This site asks a binder to cover greasy helical surface while also accommodating the acidic and basic side chains around it. Nonpolar groups need to be buried, and charged ones need either a partner or room to stay in water. The target is a tetratricopeptide repeat group 5 domain-containing protein from Bacillales.

Target sequence: MLETLLKMREEKRFEEARDLMEHTLEREPDNAVYQYQMAWCYDNLGLEKEAVPHYERAIEIGLPDRELEGAYLGLGSTYRVLGRYGEAAATFKVAMAAFPEMEHFKVFYSMVLYNLGNYQQAMEVLLHALVHTTNDESILTYKKAILFYSDKLDQVW

Starting minibinder, 89 residues: MARRILAQLLLLSIAAEELKENDDGGGDDDDEEAIEEIIESLEKLEKEVEKNKKDFSKKELKAIKELIKEAIEFLKKLKKKQKKKKKKK

The binder meets the target with its first and third helices, and the starting design serves as the first lead. All structures and binding effects here are computed, not measured, and may be mistaken.

## Trial 1: E60->N

The binder's E60, in the third helix, only grazes target A97. Swapping it for a shorter, neutral asparagine is a probable impairment to binding. N60 and the neighboring K59 both settle against target P100, so the contacts alone don't explain the setback.

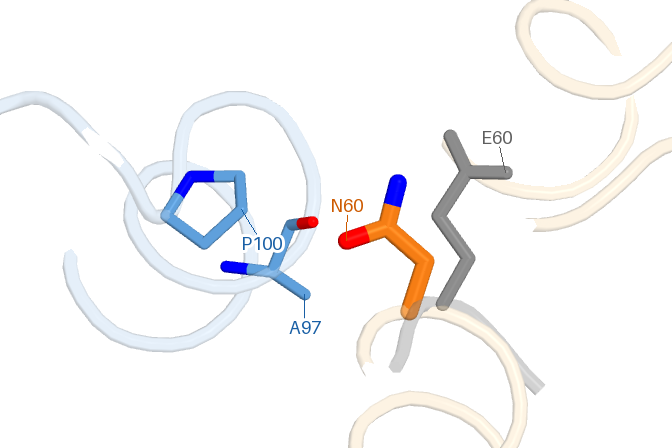
E60->N near target A97 and P100, with the old side chain in gray, the new one in orange and target residues in blue. Dashes in these pictures mark polar contacts in a single prediction; a bond that most other predictions lack is treated as absent in the text.

## Trial 2: L6->I

In the binder's first helix, L6 rests on target V94 and A98. The isoleucine variant should bind about as well as the current lead. I6 keeps A98 but loses V94, while binder I64 picks up target A97, perhaps an even trade. L6 stays.

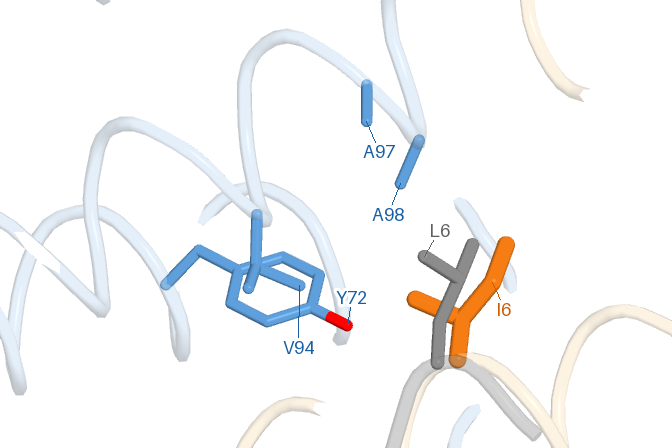
L6->I with target Y72, V94, A97 and A98.

## Trial 3: K59->R

The binder's K59, in the third helix, has no lasting contact with the target. With arginine there, predicted binding rises, and this becomes the current lead. R59 lies against P100 in a target loop, binder R3 now packs against A98 and F99, and binder L6 reaches A97. The charge is unchanged, so arginine's broad, flat end may simply suit the proline ring better.

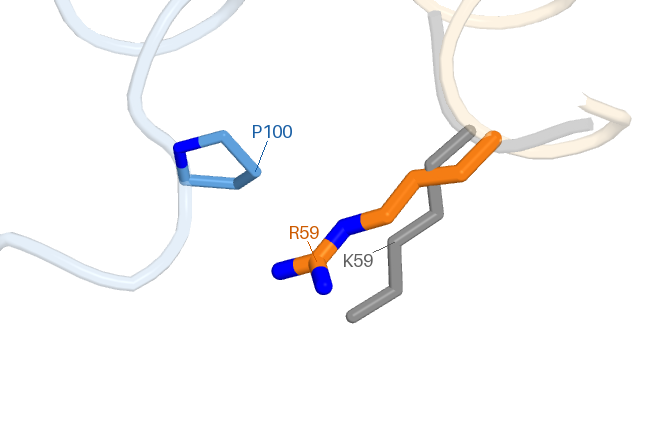
K59->R beside target P100.

## Trial 4: E21->R

The binder's E21, in the first helix, sits close to another negative charge, target E87. The computed consequence of reversing its charge is a gain in binding. R21 forms a salt bridge with E87 and packs against target R84. Turning repulsion into attraction apparently outweighs bringing arginines together. The current lead now carries R59 and R21.

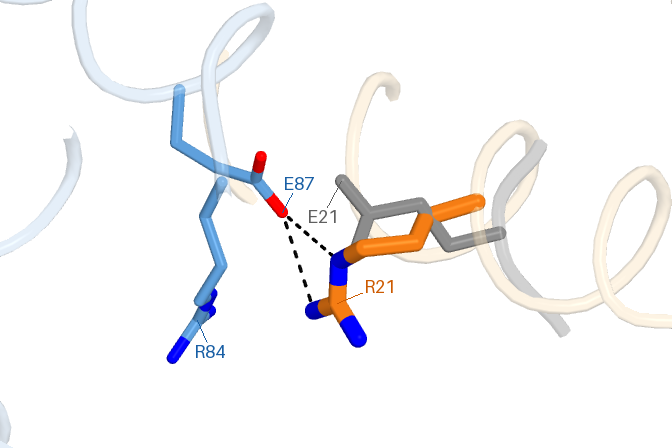
E21->R with target R84 and E87.

## Trial 5: A63->G

The methyl group of binder A63, in the third helix, rests on target A97. Removing it probably impairs binding. G63 hardly reaches A97, and binder R3, L6 and L10 each lose some packing, although R59 gains a hydrogen bond to the backbone of target P100. Glycine likely leaves a gap, and it also tends to destabilize helices.

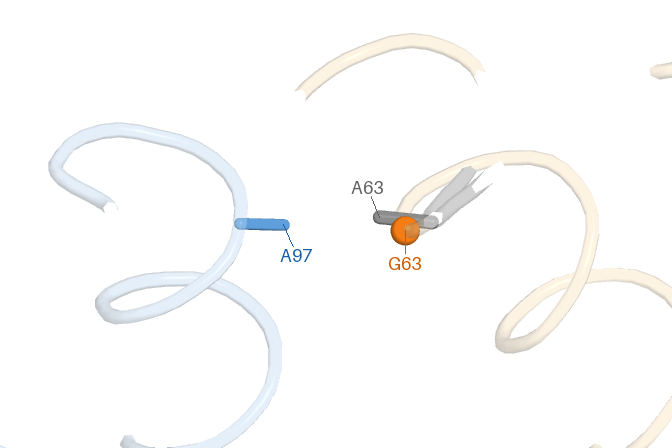
A63->G opposite target A97.

## Trial 6: A63->F

The same alanine, against target A97, now becomes a large aromatic residue. This variant should bind less tightly than the current lead. F63 still touches A97 but finds no new partner. The contacts show no clear cause, though the space may be sized for a methyl group. A63 stays.

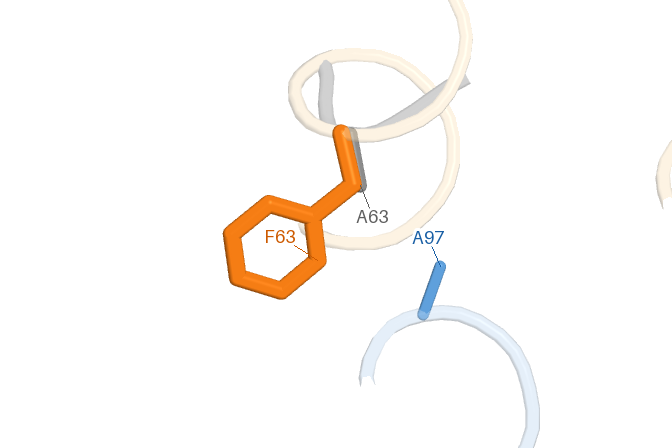
A63->F opposite target A97.

## Trial 7: E18->S

The binder's E18, in the first helix, forms a salt bridge with target R84 but lies near the acidic E56 and E87. With serine, predicted binding stays level, and the change is not kept. S18 merely brushes E87. It gives up attraction and repulsion together, which may cancel out.

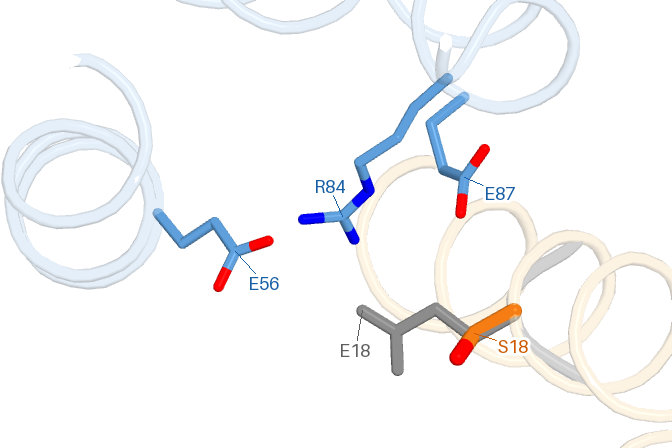
E18->S among target E56, R84 and E87.

## Trial 8: E60->Q

In the current lead, binder E60 has no consistent target partner. Glutamine makes no real difference to modelled complex formation, so E60 remains. Q60 packs against target P100 and hydrogen-bonds to the backbone of A98, while binder R3 loses its own hold on A98. Along with other shuffled contacts, this looks like an exchange with no net profit.

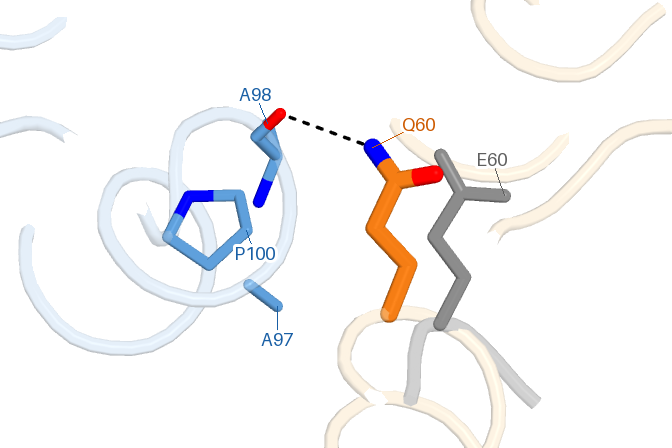
E60->Q with target A97, A98 and P100.

## Trial 9: L67->Y

The binder's L67, in the third helix, packs against target K93 and V94. Tyrosine here is predicted to impair binding severely. Y67 only skims A90 and K93, and the salt bridge from binder E70 to K93 disappears. The rigid ring probably cannot fit where leucine did, disturbing its neighbor too.

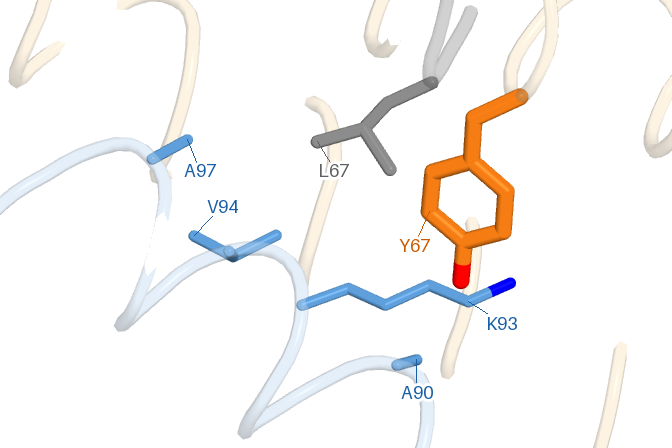
L67->Y with target A90, K93, V94 and A97.

## Trial 10: E18->R

Binder E18, paired with target R84 and close to E56 and E87, now has its charge reversed. The variant should bind about as tightly as the current lead, which is retained. R18 forms a salt bridge with E56 but faces the positive R84. Either charge seems to meet both attraction and repulsion here.

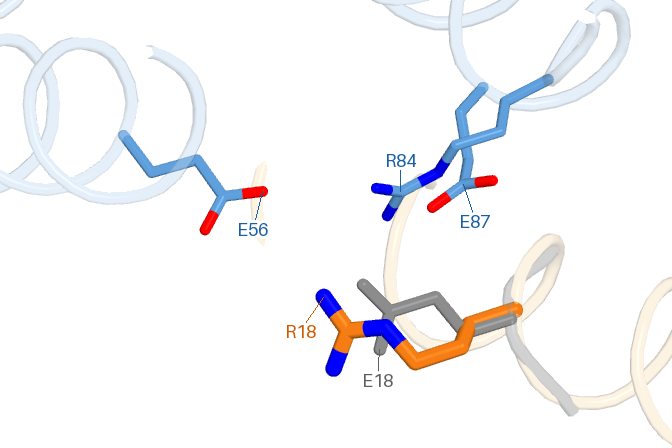
E18->R among target E56, R84 and E87.

## Trial 11: L11->K

In the binder's first helix, L11 leans on the target's E60. With lysine, computed binding holds steady, and L11 is kept. K11 preserves the packing and adds a salt bridge to that glutamate. The pair may earn little because both charges are already well served by water.

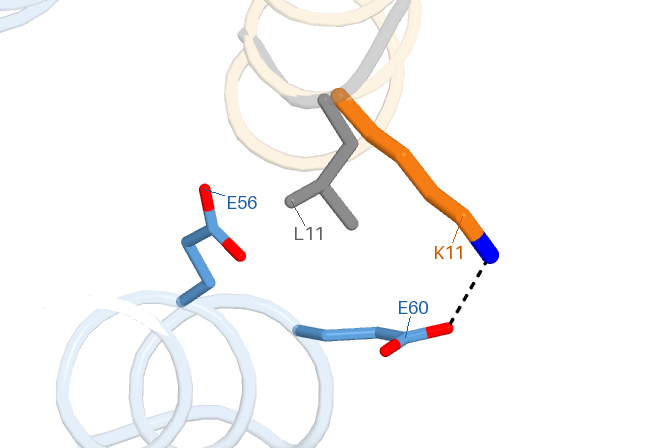
L11->K with target E56 and E60.

## Trial 12: E18->K

Lysine is next to replace binder E18 and its salt bridge to target R84. The predicted effect on complex formation is negligible, so the lead is unchanged. Like arginine, K18 pairs with target E56 while sitting near R84, apparently striking the same balance.

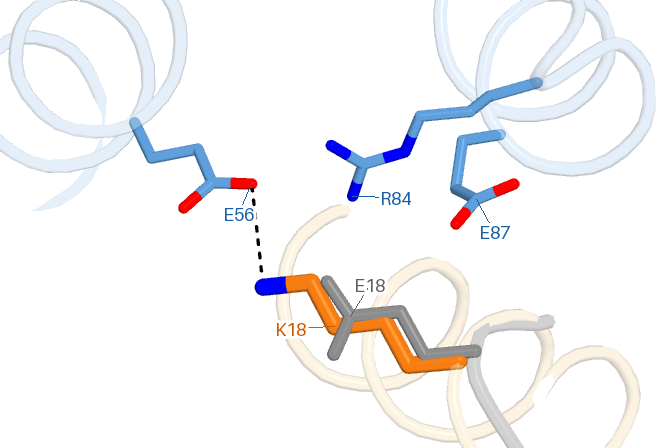
E18->K among target E56, R84 and E87.

## Trial 13: E18->D

Aspartate keeps the charge that binder E18 offers target R84, on a shorter side chain. For binding, it is probably a wash. D18 loses the salt bridge and the proximity to target E56 but remains near E87. Taken together, the variants suggest that this position contributes little overall, and E18 stays.

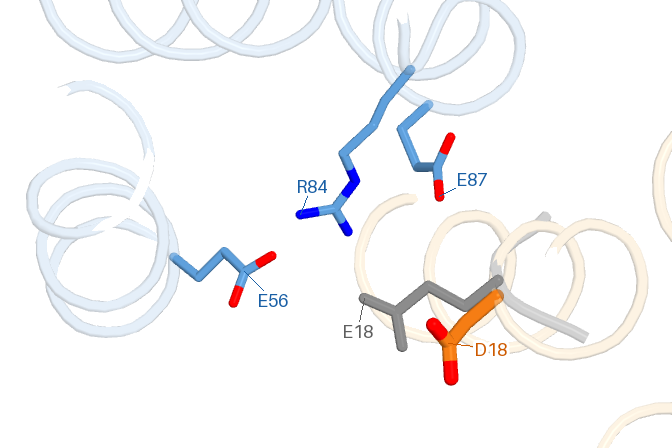
E18->D among target E56, R84 and E87.

## Trial 14: R59->Y

The binder's R59 lies against target P100. The tyrosine variant should bind as well as the current lead, which keeps its arginine. Y59 packs against P100 and A97 and hydrogen-bonds to the backbone of target M96. A neutral ring matching arginine supports the idea that a flat surface matters more here than charge.

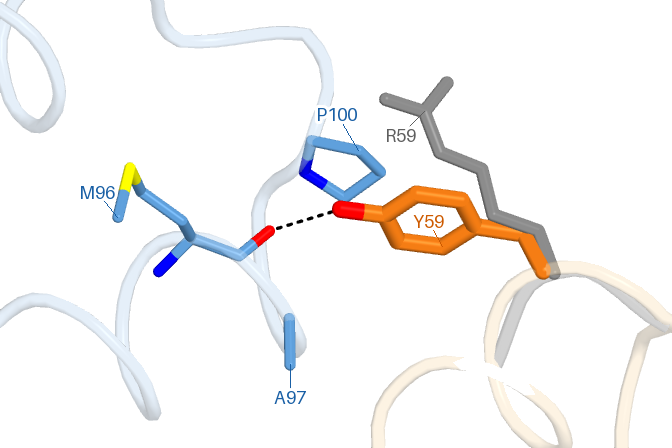
R59->Y with target M96, A97 and P100.

## Trial 15: E17->Y

The binder's E17, in the first helix, packs against target G86 and E87, despite sharing the latter's charge. Given tyrosine, predicted binding stays level, and E17 is retained. Y17 keeps that packing without the repulsion, and binder I14 reaches target E56. However, binder A7 and L10 slip off target I59, which may offset the benefit.

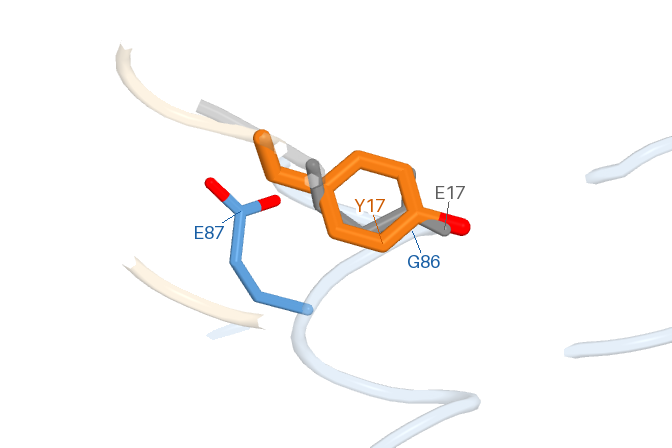
E17->Y with target G86 and E87.

## Trial 16: L10->F

The binder's L10, in the first helix, nestles among target I59, Y72, A90, T91 and V94. The computed result of enlarging it to phenylalanine is a loss of binding. F10 reaches L75 but gives up A90, and binder R3, L6 and A7 each lose some packing. The ring may prop the helix away from the target.

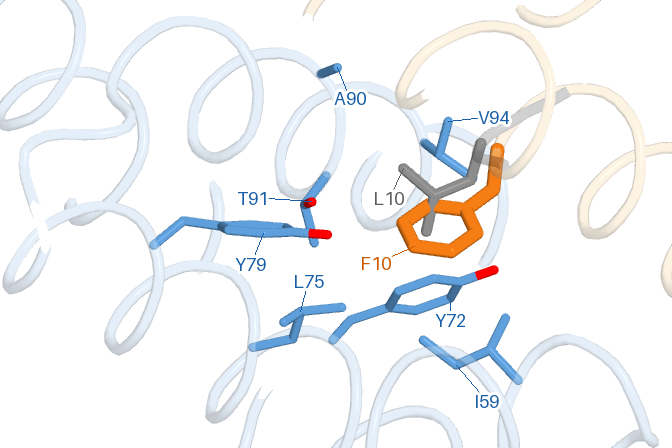
L10->F among target I59, Y72, L75, Y79, A90, T91 and V94.

## Trial 17: L10->I

Isoleucine matches the size of binder L10 but presents a different shape to the hollow around target I59, Y72 and V94. It is a probable impairment, and a large one. No reliable bound arrangement emerges, so there are no new contacts to read. Branching next to the backbone may keep the side chain from seating as leucine does.

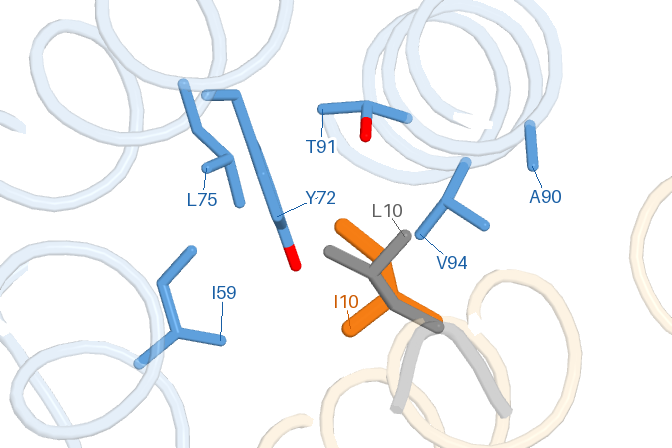
L10->I among target I59, Y72, L75, A90, T91 and V94.

## What the target wants

The best design overall carries E21->R/K59->R. It is predicted to bind better than the start, with a confidently modelled interface.

Final sequence: MARRILAQLLLLSIAAEELKRNDDGGGDDDDEEAIEEIIESLEKLEKEVEKNKKDFSKRELKAIKELIKEAIEFLKKLKKKQKKKKKKK

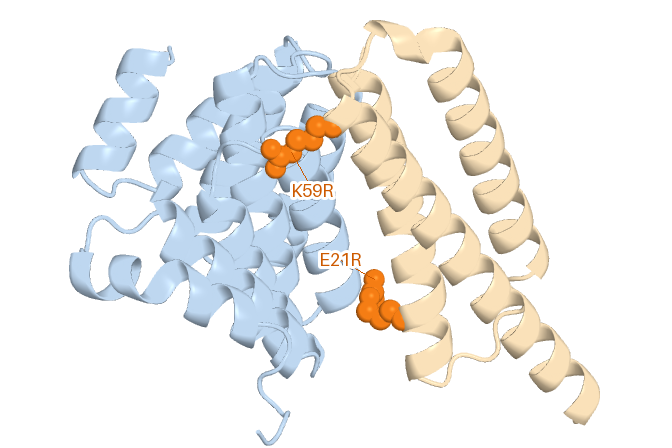
The final complex, with the target in pale blue, the binder in pale orange and the side chains that differ from the start as orange spheres.

The predictions favor a closely fitted nonpolar core: binder L10 in the hollow around target Y72 and V94, L67 against K93 and V94, and a small A63 against A97. They argue against aromatic rings at these positions, isoleucine at 10 and glycine at 63.

Around that core, they favor arginine at binder position 21 to pair with target E87, and a flat side chain, arginine or tyrosine, at 59 to cover P100. The salt bridges from binder R3 to target D65 and from binder E70 to target K93 remain in the final model, though neither was tested directly.

Binder positions 6, 11, 17 and 18 tolerate the replacements tried without a predicted gain, and position 60 accepts glutamine but fares worse with asparagine. In these models, adding a salt bridge is no guarantee of tighter binding, and preserving the shape of the core comes first.